# A minibinder for Actin-binding Rho-activating protein

The binder covers a surface of Actin-binding Rho-activating protein made of a partly hydrophobic helix edged with basic residues, a neighbouring loop that carries a methionine and a tryptophan, and part of the N-terminal helix. Two helices of the 79-residue minibinder lie against it.

Target sequence: MRGKDAHAHIGKEMEELCLVIRNTGKKEQDGQVRITFKQLFDRYVTISNKLVGVLLRARKYGLVDFEGEMLWQGKDDSVVITLFEDKDYPGIS

Starting design: GLPEGEELSQEEKDMLFVDVFNLLYSLAYKKMEETGMSMDEARKRLLKAFRKLEKAVEESETPGEARRKIRRIIIEFLQ

Modelled complex:
Amino acid sequence: MRGKDAHAHIGKEMEELCLVIRNTGKKEQDGQVRITFKQLFDRYVTISNKLVGVLLRARKYGLVDFEGEMLWQGKDDSVVITLFEDKDYPGIS
Amino acid sequence: GLPEGEELSQEEKDMLFVDVFNLLYSLAYKKMEETGMSMDEARKRLLKAFRKLEKAVEESETPGEARRKIRRIIIEFLQ
């Protein structure tokens, strides 16, 4: 059984984000997965409305990266989000 | 003593940030629609609130303290 606190809360949301990026984005030659904010947002609308907040925290932990201090729906549609496949989630046990 | 059972863990801080930020994000969009505020102005307002939220969540020791600061941030944002 997995660890309890991190997986039950923020770890689960981080894991879900990475799964969606991996399934919807494009794996590039450097082994990382890339997706535009628009593609991710459109996919995430059926999951939750917390996408931007989760992205900001995932970047804090080094799981993803993207240009800019924040992502605004519409204006930042073409901003590329990179998922770092070789990073682990905080609290994985 | 200190609020032992009320102390915010980093996980709770992260969850609180995510929930409140996404609320503010949604409200920014609605404020544009309701008031005609430009996209640039709404983004600047949201960015200012984001910075205050991040500080409030990180500095707060208890959920009550965090809620009070967050309420003020939301009220200011809605003006």

The structures, and the effect of each edit on binding, come from computational prediction and are not measurements. Each design is made from, and compared with, the best one so far, called the working design. Edits always refer to binder residues.

## Arg43Phe

Arg43, on the binder's second helix, packs against target Trp72 and Lys75, whose positive charge it shares. Phenylalanine leaves predicted binding about the same. The ring meets target Met70 and Trp72, so removing the like-charge pairing brings no evident benefit.

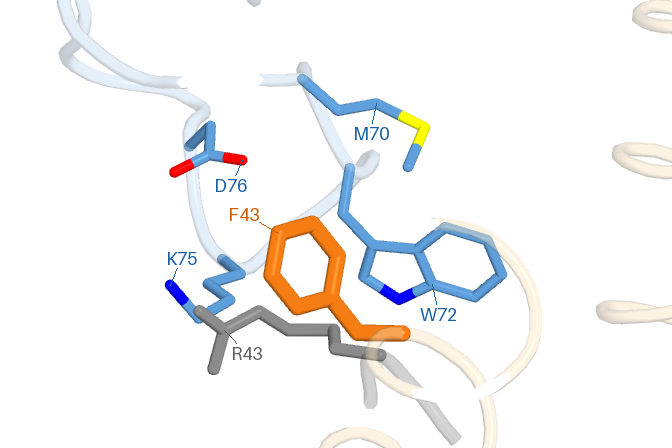
Arg43Phe beside target Met70, Trp72 and Lys75, with the old side chain gray, the new one orange and target residues blue. Only one of the repeated predictions is pictured each time, with dashes for its possible hydrogen bonds; some don't hold up in repeat predictions, and the text doesn't count them.

## Glu11Ile

Glu11, early in the first helix, rests on target Ala6 and Ile10. Isoleucine is predicted to make little difference. It touches target His7 and Gly91 instead, apparently trading one set of peripheral contacts for another.

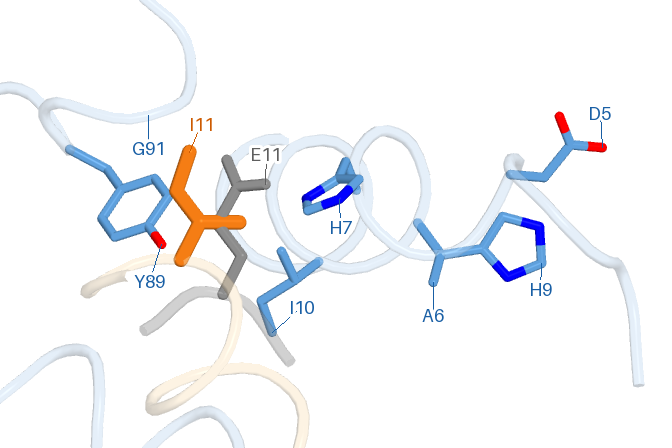
Glu11Ile with target Ala6, His7, Ile10 and Gly91.

## Gln10Ser

Gln10 only brushes target Arg57, Lys60 and Tyr61. Predicted binding holds steady with serine, which just grazes Tyr61. There is probably little here to lose.

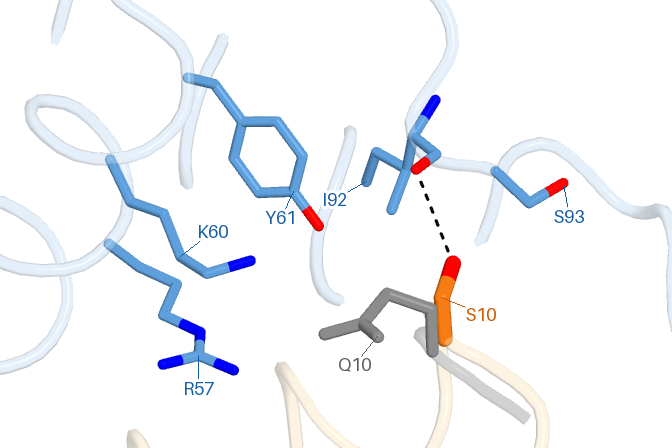
Gln10Ser with target Arg57, Lys60 and Tyr61.

## Phe17Tyr

Phe17 lies on Leu56 and Arg57 of the target's central helix. Adding a hydroxyl is predicted to impair binding. Tyrosine keeps Arg57 but leaves Leu56, and binder Ala28 and Ala42 lose target Trp72. The polar tip may suit this hydrophobic spot poorly and shift the binder.

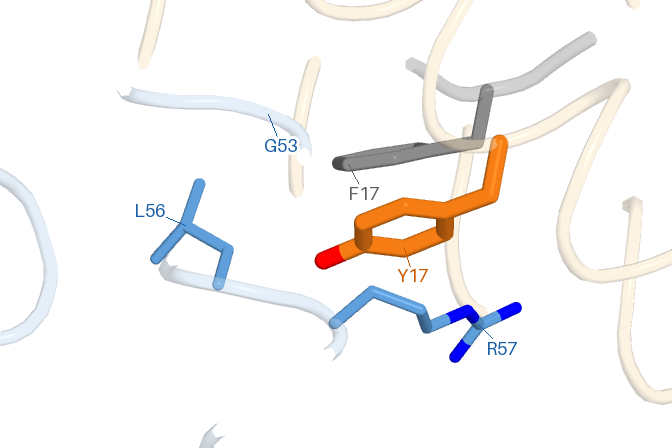
Phe17Tyr with target Gly53, Leu56 and Arg57.

## Glu11Asn/Leu47Tyr

Glu11 touches target Ala6 and Ile10, while Leu47, on the second helix, sits against target Glu69 and Met70. Together the edits are predicted to impair binding. Asn11 makes only faint contact. Tyr47 hydrogen-bonds to Glu69, and binder Arg51 loses its salt bridge to that residue. This exchange may be the cost, though neither edit is tested alone.

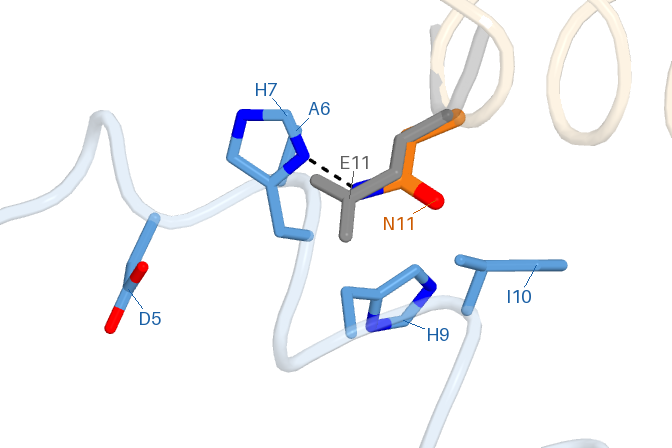
Glu11Asn with target Ala6, His7 and Ile10.

## Glu11Lys/Asp14Asn

Glu11 is edited alongside Asp14, which packs on target Ile10, forms a salt bridge with Arg57 and hydrogen-bonds to Tyr61. The prediction shows no real change in binding. Lys11 hardly reaches the target, while Asn14 hydrogen-bonds to both Arg57 and Tyr61. A small neutral polar group may be able to stand in for the acid.

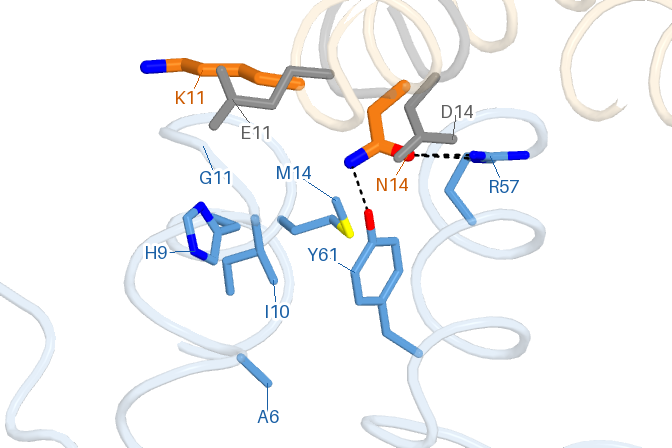
Glu11Lys/Asp14Asn with target Ile10, Met14, Arg57 and Tyr61.

## Val18Ile

Val18, midway along the first helix, contacts target Lys50, Gly53 and Val54. Isoleucine is predicted to improve binding, and this becomes the working design. Ile18 retains Lys50 and Val54 and reaches Arg57 in place of Gly53. Its extra carbon likely fills the space between these side chains more fully.

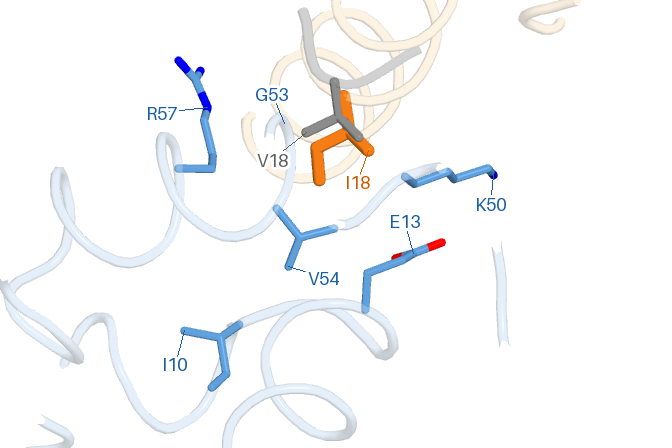
Val18Ile with target Lys50, Gly53, Val54 and Arg57.

## Arg43Tyr

In the new working design, Arg43 sits loosely near target Met70, Trp72 and Lys75. Tyrosine yields no predicted gain or loss. It packs on Met70 and Trp72, while binder Tyr29 loses a hydrogen bond to the backbone of target Gln73. As with phenylalanine, a ring seems to fit without adding much.

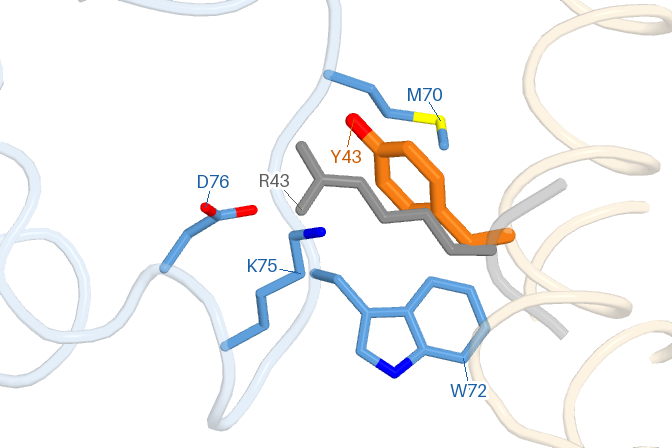
Arg43Tyr with target Met70, Trp72 and Lys75.

## Tyr29Met/Met32Glu/Phe50Lys

Tyr29 and Met32, late in the first helix, both touch target Trp72, and Tyr29 also bonds to the backbone of Gln73. Phe50, on the second helix, contacts target Leu56 and Met70. The combination is predicted to improve binding, so all three edits are carried forward.

Met29 lies against Trp72 and Gln73, Glu32 scarcely touches Trp72, and the binder's new Lys50 stays on Leu56. Target Met70 loses binder positions 21 and 50 but gains Arg43. These contacts do not explain the gain, and no single edit can be credited.

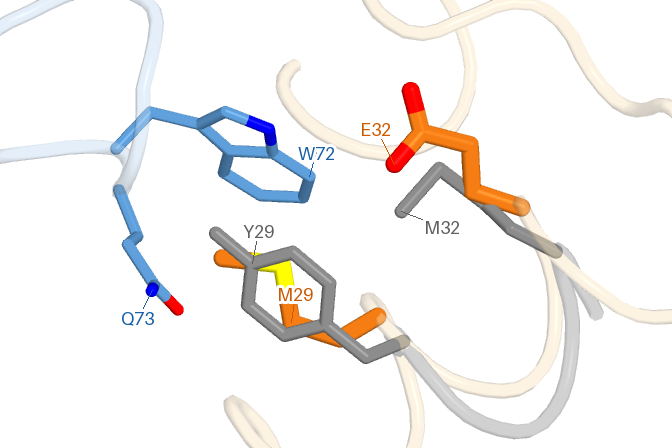
Tyr29Met/Met32Glu with target Trp72 and Gln73.

## Gln10Glu

Gln10 now hydrogen-bonds to target Tyr61. With glutamate, binding is expected to stay much as it is. The bond gives way to a glancing contact, which suggests that it contributes little.

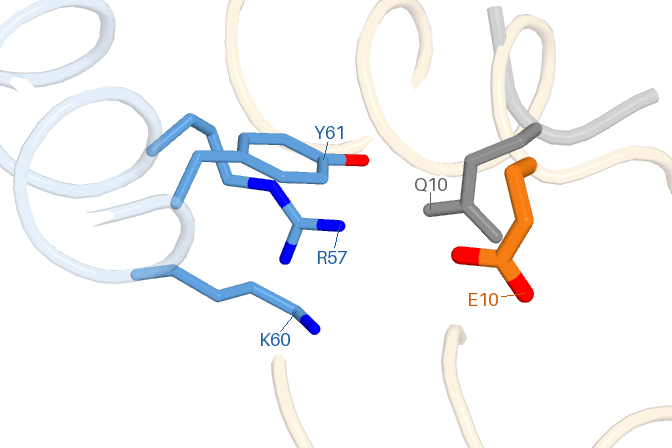
Gln10Glu with target Arg57, Lys60 and Tyr61.

## Glu33Lys/Arg43Tyr

Glu33, on the first helix, has no steady contact with the target, and Arg43 lies against target Met70, Trp72 and Lys75. The pair has no appreciable effect on predicted binding. Lys33 also makes no lasting contact, and Tyr43 again settles on Met70 and Trp72, consistent with a tolerant position.

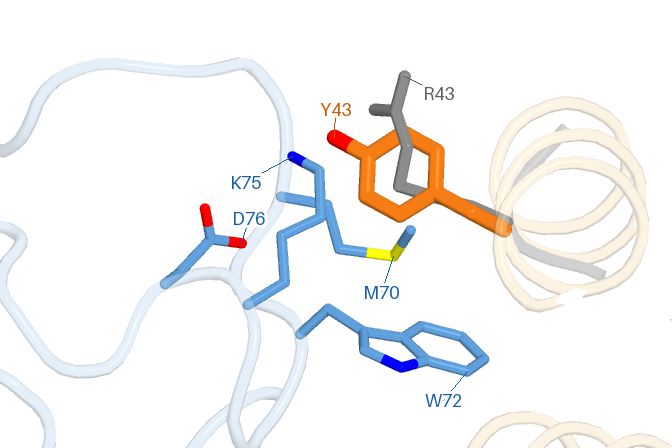
Arg43Tyr with target Met70, Trp72 and Lys75.

## Glu11Leu/Asp14Tyr

Here Glu11 touches target His9, and Asp14 holds its salt bridge to Arg57 and hydrogen bond to Tyr61. These edits are predicted to impair binding severely. Leu11 meets target His7 and Ile10. Tyr14 packs among target Ile10, Met14, Arg57 and Tyr61 and bonds to Glu13, but both of the aspartate's polar links are gone, as is binder Gln10's bond to Tyr61. Since position 11 accepts isoleucine, the bulky ring at 14 is the likelier cause, although it is not isolated.

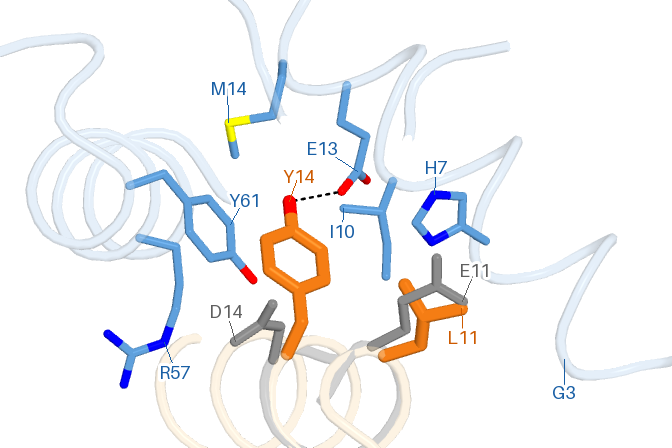
Glu11Leu/Asp14Tyr with target His7, Ile10, Glu13, Met14, Arg57 and Tyr61, the old binder laid onto the new pose.

## Tyr25Phe

Tyr25, on the first helix, packs on target Val52 and hydrogen-bonds to the backbone of Leu71 and Gln73. Removing its hydroxyl is predicted to impair binding. Phe25 touches Val52 and Trp72 but cannot make those bonds, and binder Ala28 and Met29 lose their contacts with the loop. The hydroxyl probably pins that loop against the binder.

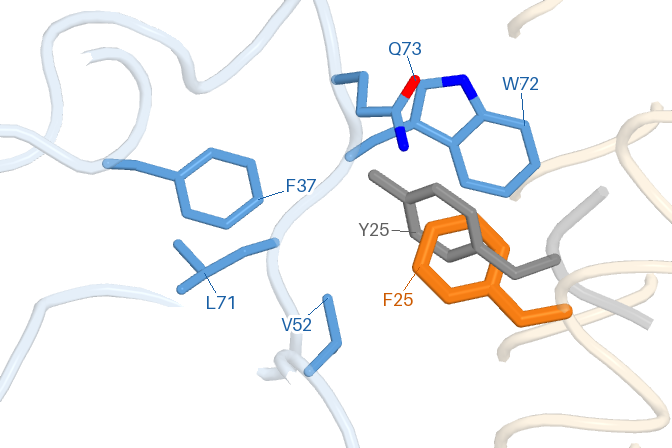
Tyr25Phe with target Val52, Leu71, Trp72 and Gln73.

## Asn22Asp/Glu33Lys

Asn22, on the first helix, packs against target Lys50 and hydrogen-bonds to the backbone of Lys50 and Gly53. Glu33 has no steady partner. The two edits are predicted to improve binding and join the working design.

Asp22 stays against target Lys50 and bonds to the backbone of Val52 and Gly53, while Lys33 remains off the interface. A carboxylate suits the free backbone NH groups and partial positive charge at the start of a helix, so Asp22 plausibly caps the target's central helix. The earlier design containing Lys33 shows no gain, which also points to Asp22, though it is never tested alone.

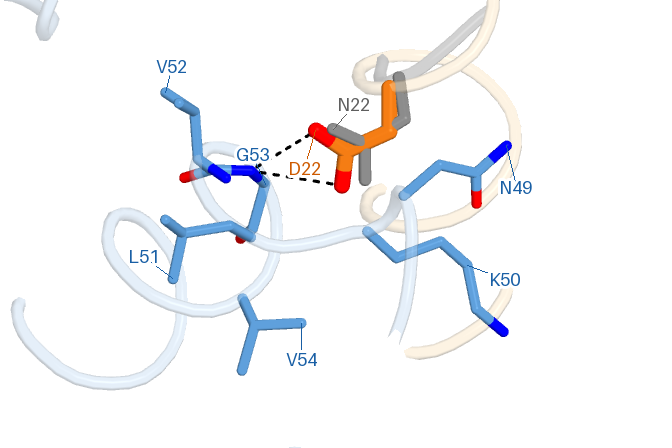
Asn22Asp with target Lys50, Val52 and Gly53.

## Arg43Lys

Arg43 still touches target Met70 and Trp72 and lies close to Lys75. Lysine leaves predicted binding essentially unchanged. It keeps Met70 and Trp72, as the aromatic replacements do, so a nonpolar stretch of side chain may be all this position needs.

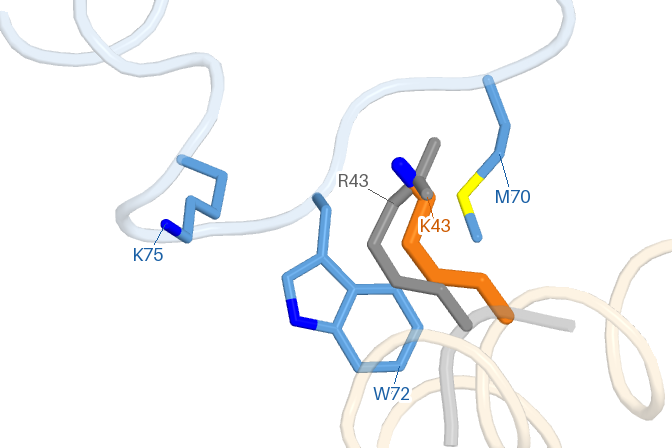
Arg43Lys with target Met70, Trp72 and Lys75.

## Asp19Pro

Asp19 forms a salt bridge with target Lys50. Proline is predicted to impair binding. It makes only slight contact with that lysine and, lacking a backbone NH, may also distort the first helix. Either effect could account for the loss.

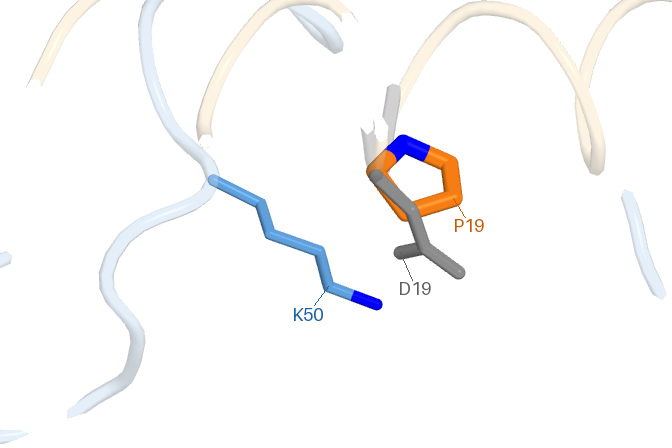
Asp19Pro with target Lys50.

## Met29Ile

Met29 lies on target Trp72 and Gln73. Predicted binding is about level with isoleucine, which keeps only Trp72. The Gln73 contact therefore seems dispensable.

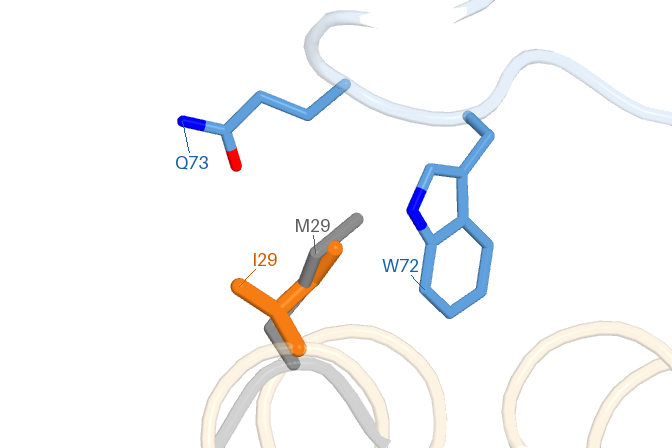
Met29Ile with target Trp72 and Gln73.

## The final design

The best design overall carries Val18Ile/Asn22Asp/Tyr29Met/Met32Glu/Glu33Lys/Phe50Lys. It is predicted to bind far better than the start, and its interface is modelled with confidence.

Final sequence: GLPEGEELSQEEKDMLFIDVFDLLYSLAMKKEKETGMSMDEARKRLLKAKRKLEKAVEESETPGEARRKIRRIIIEFLQ

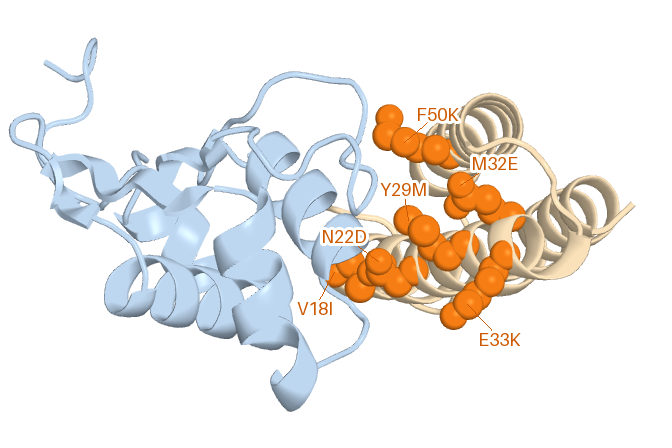
The final complex, with the target pale blue, the binder pale orange and the side chains that differ from the start as orange spheres.

## What this target wants

The predictions favor a first helix that lays hydrophobic side chains along the target's central helix: phenylalanine at 17 on Leu56, and isoleucine at 18 between Lys50, Val54 and Arg57. Binder Phe21, never edited, covers target Val52, Gly53 and Leu56.

Around this core they favor well-placed polar groups. These are a small hydrogen-bonding residue at 14 for target Arg57 and Tyr61, aspartate at 19 for target Lys50, probably aspartate at 22 for the start of the central helix, and tyrosine at 25 for the loop backbone.

On that loop, target Trp72 and Met70 are surrounded by mostly nonpolar contacts from binder positions 28, 29, 39, 42, 43, 46 and 47, and binder Arg51 pairs with target Glu69. Positions 10, 11 and 43 tolerate varied side chains with no predicted gain, and 29 accepts methionine or isoleucine.

The predictions argue against adding a hydroxyl at 17, removing the one at 25 or placing proline at 19. Less certainly, because both come in paired edits, they disfavor tyrosine at 14 and at 47.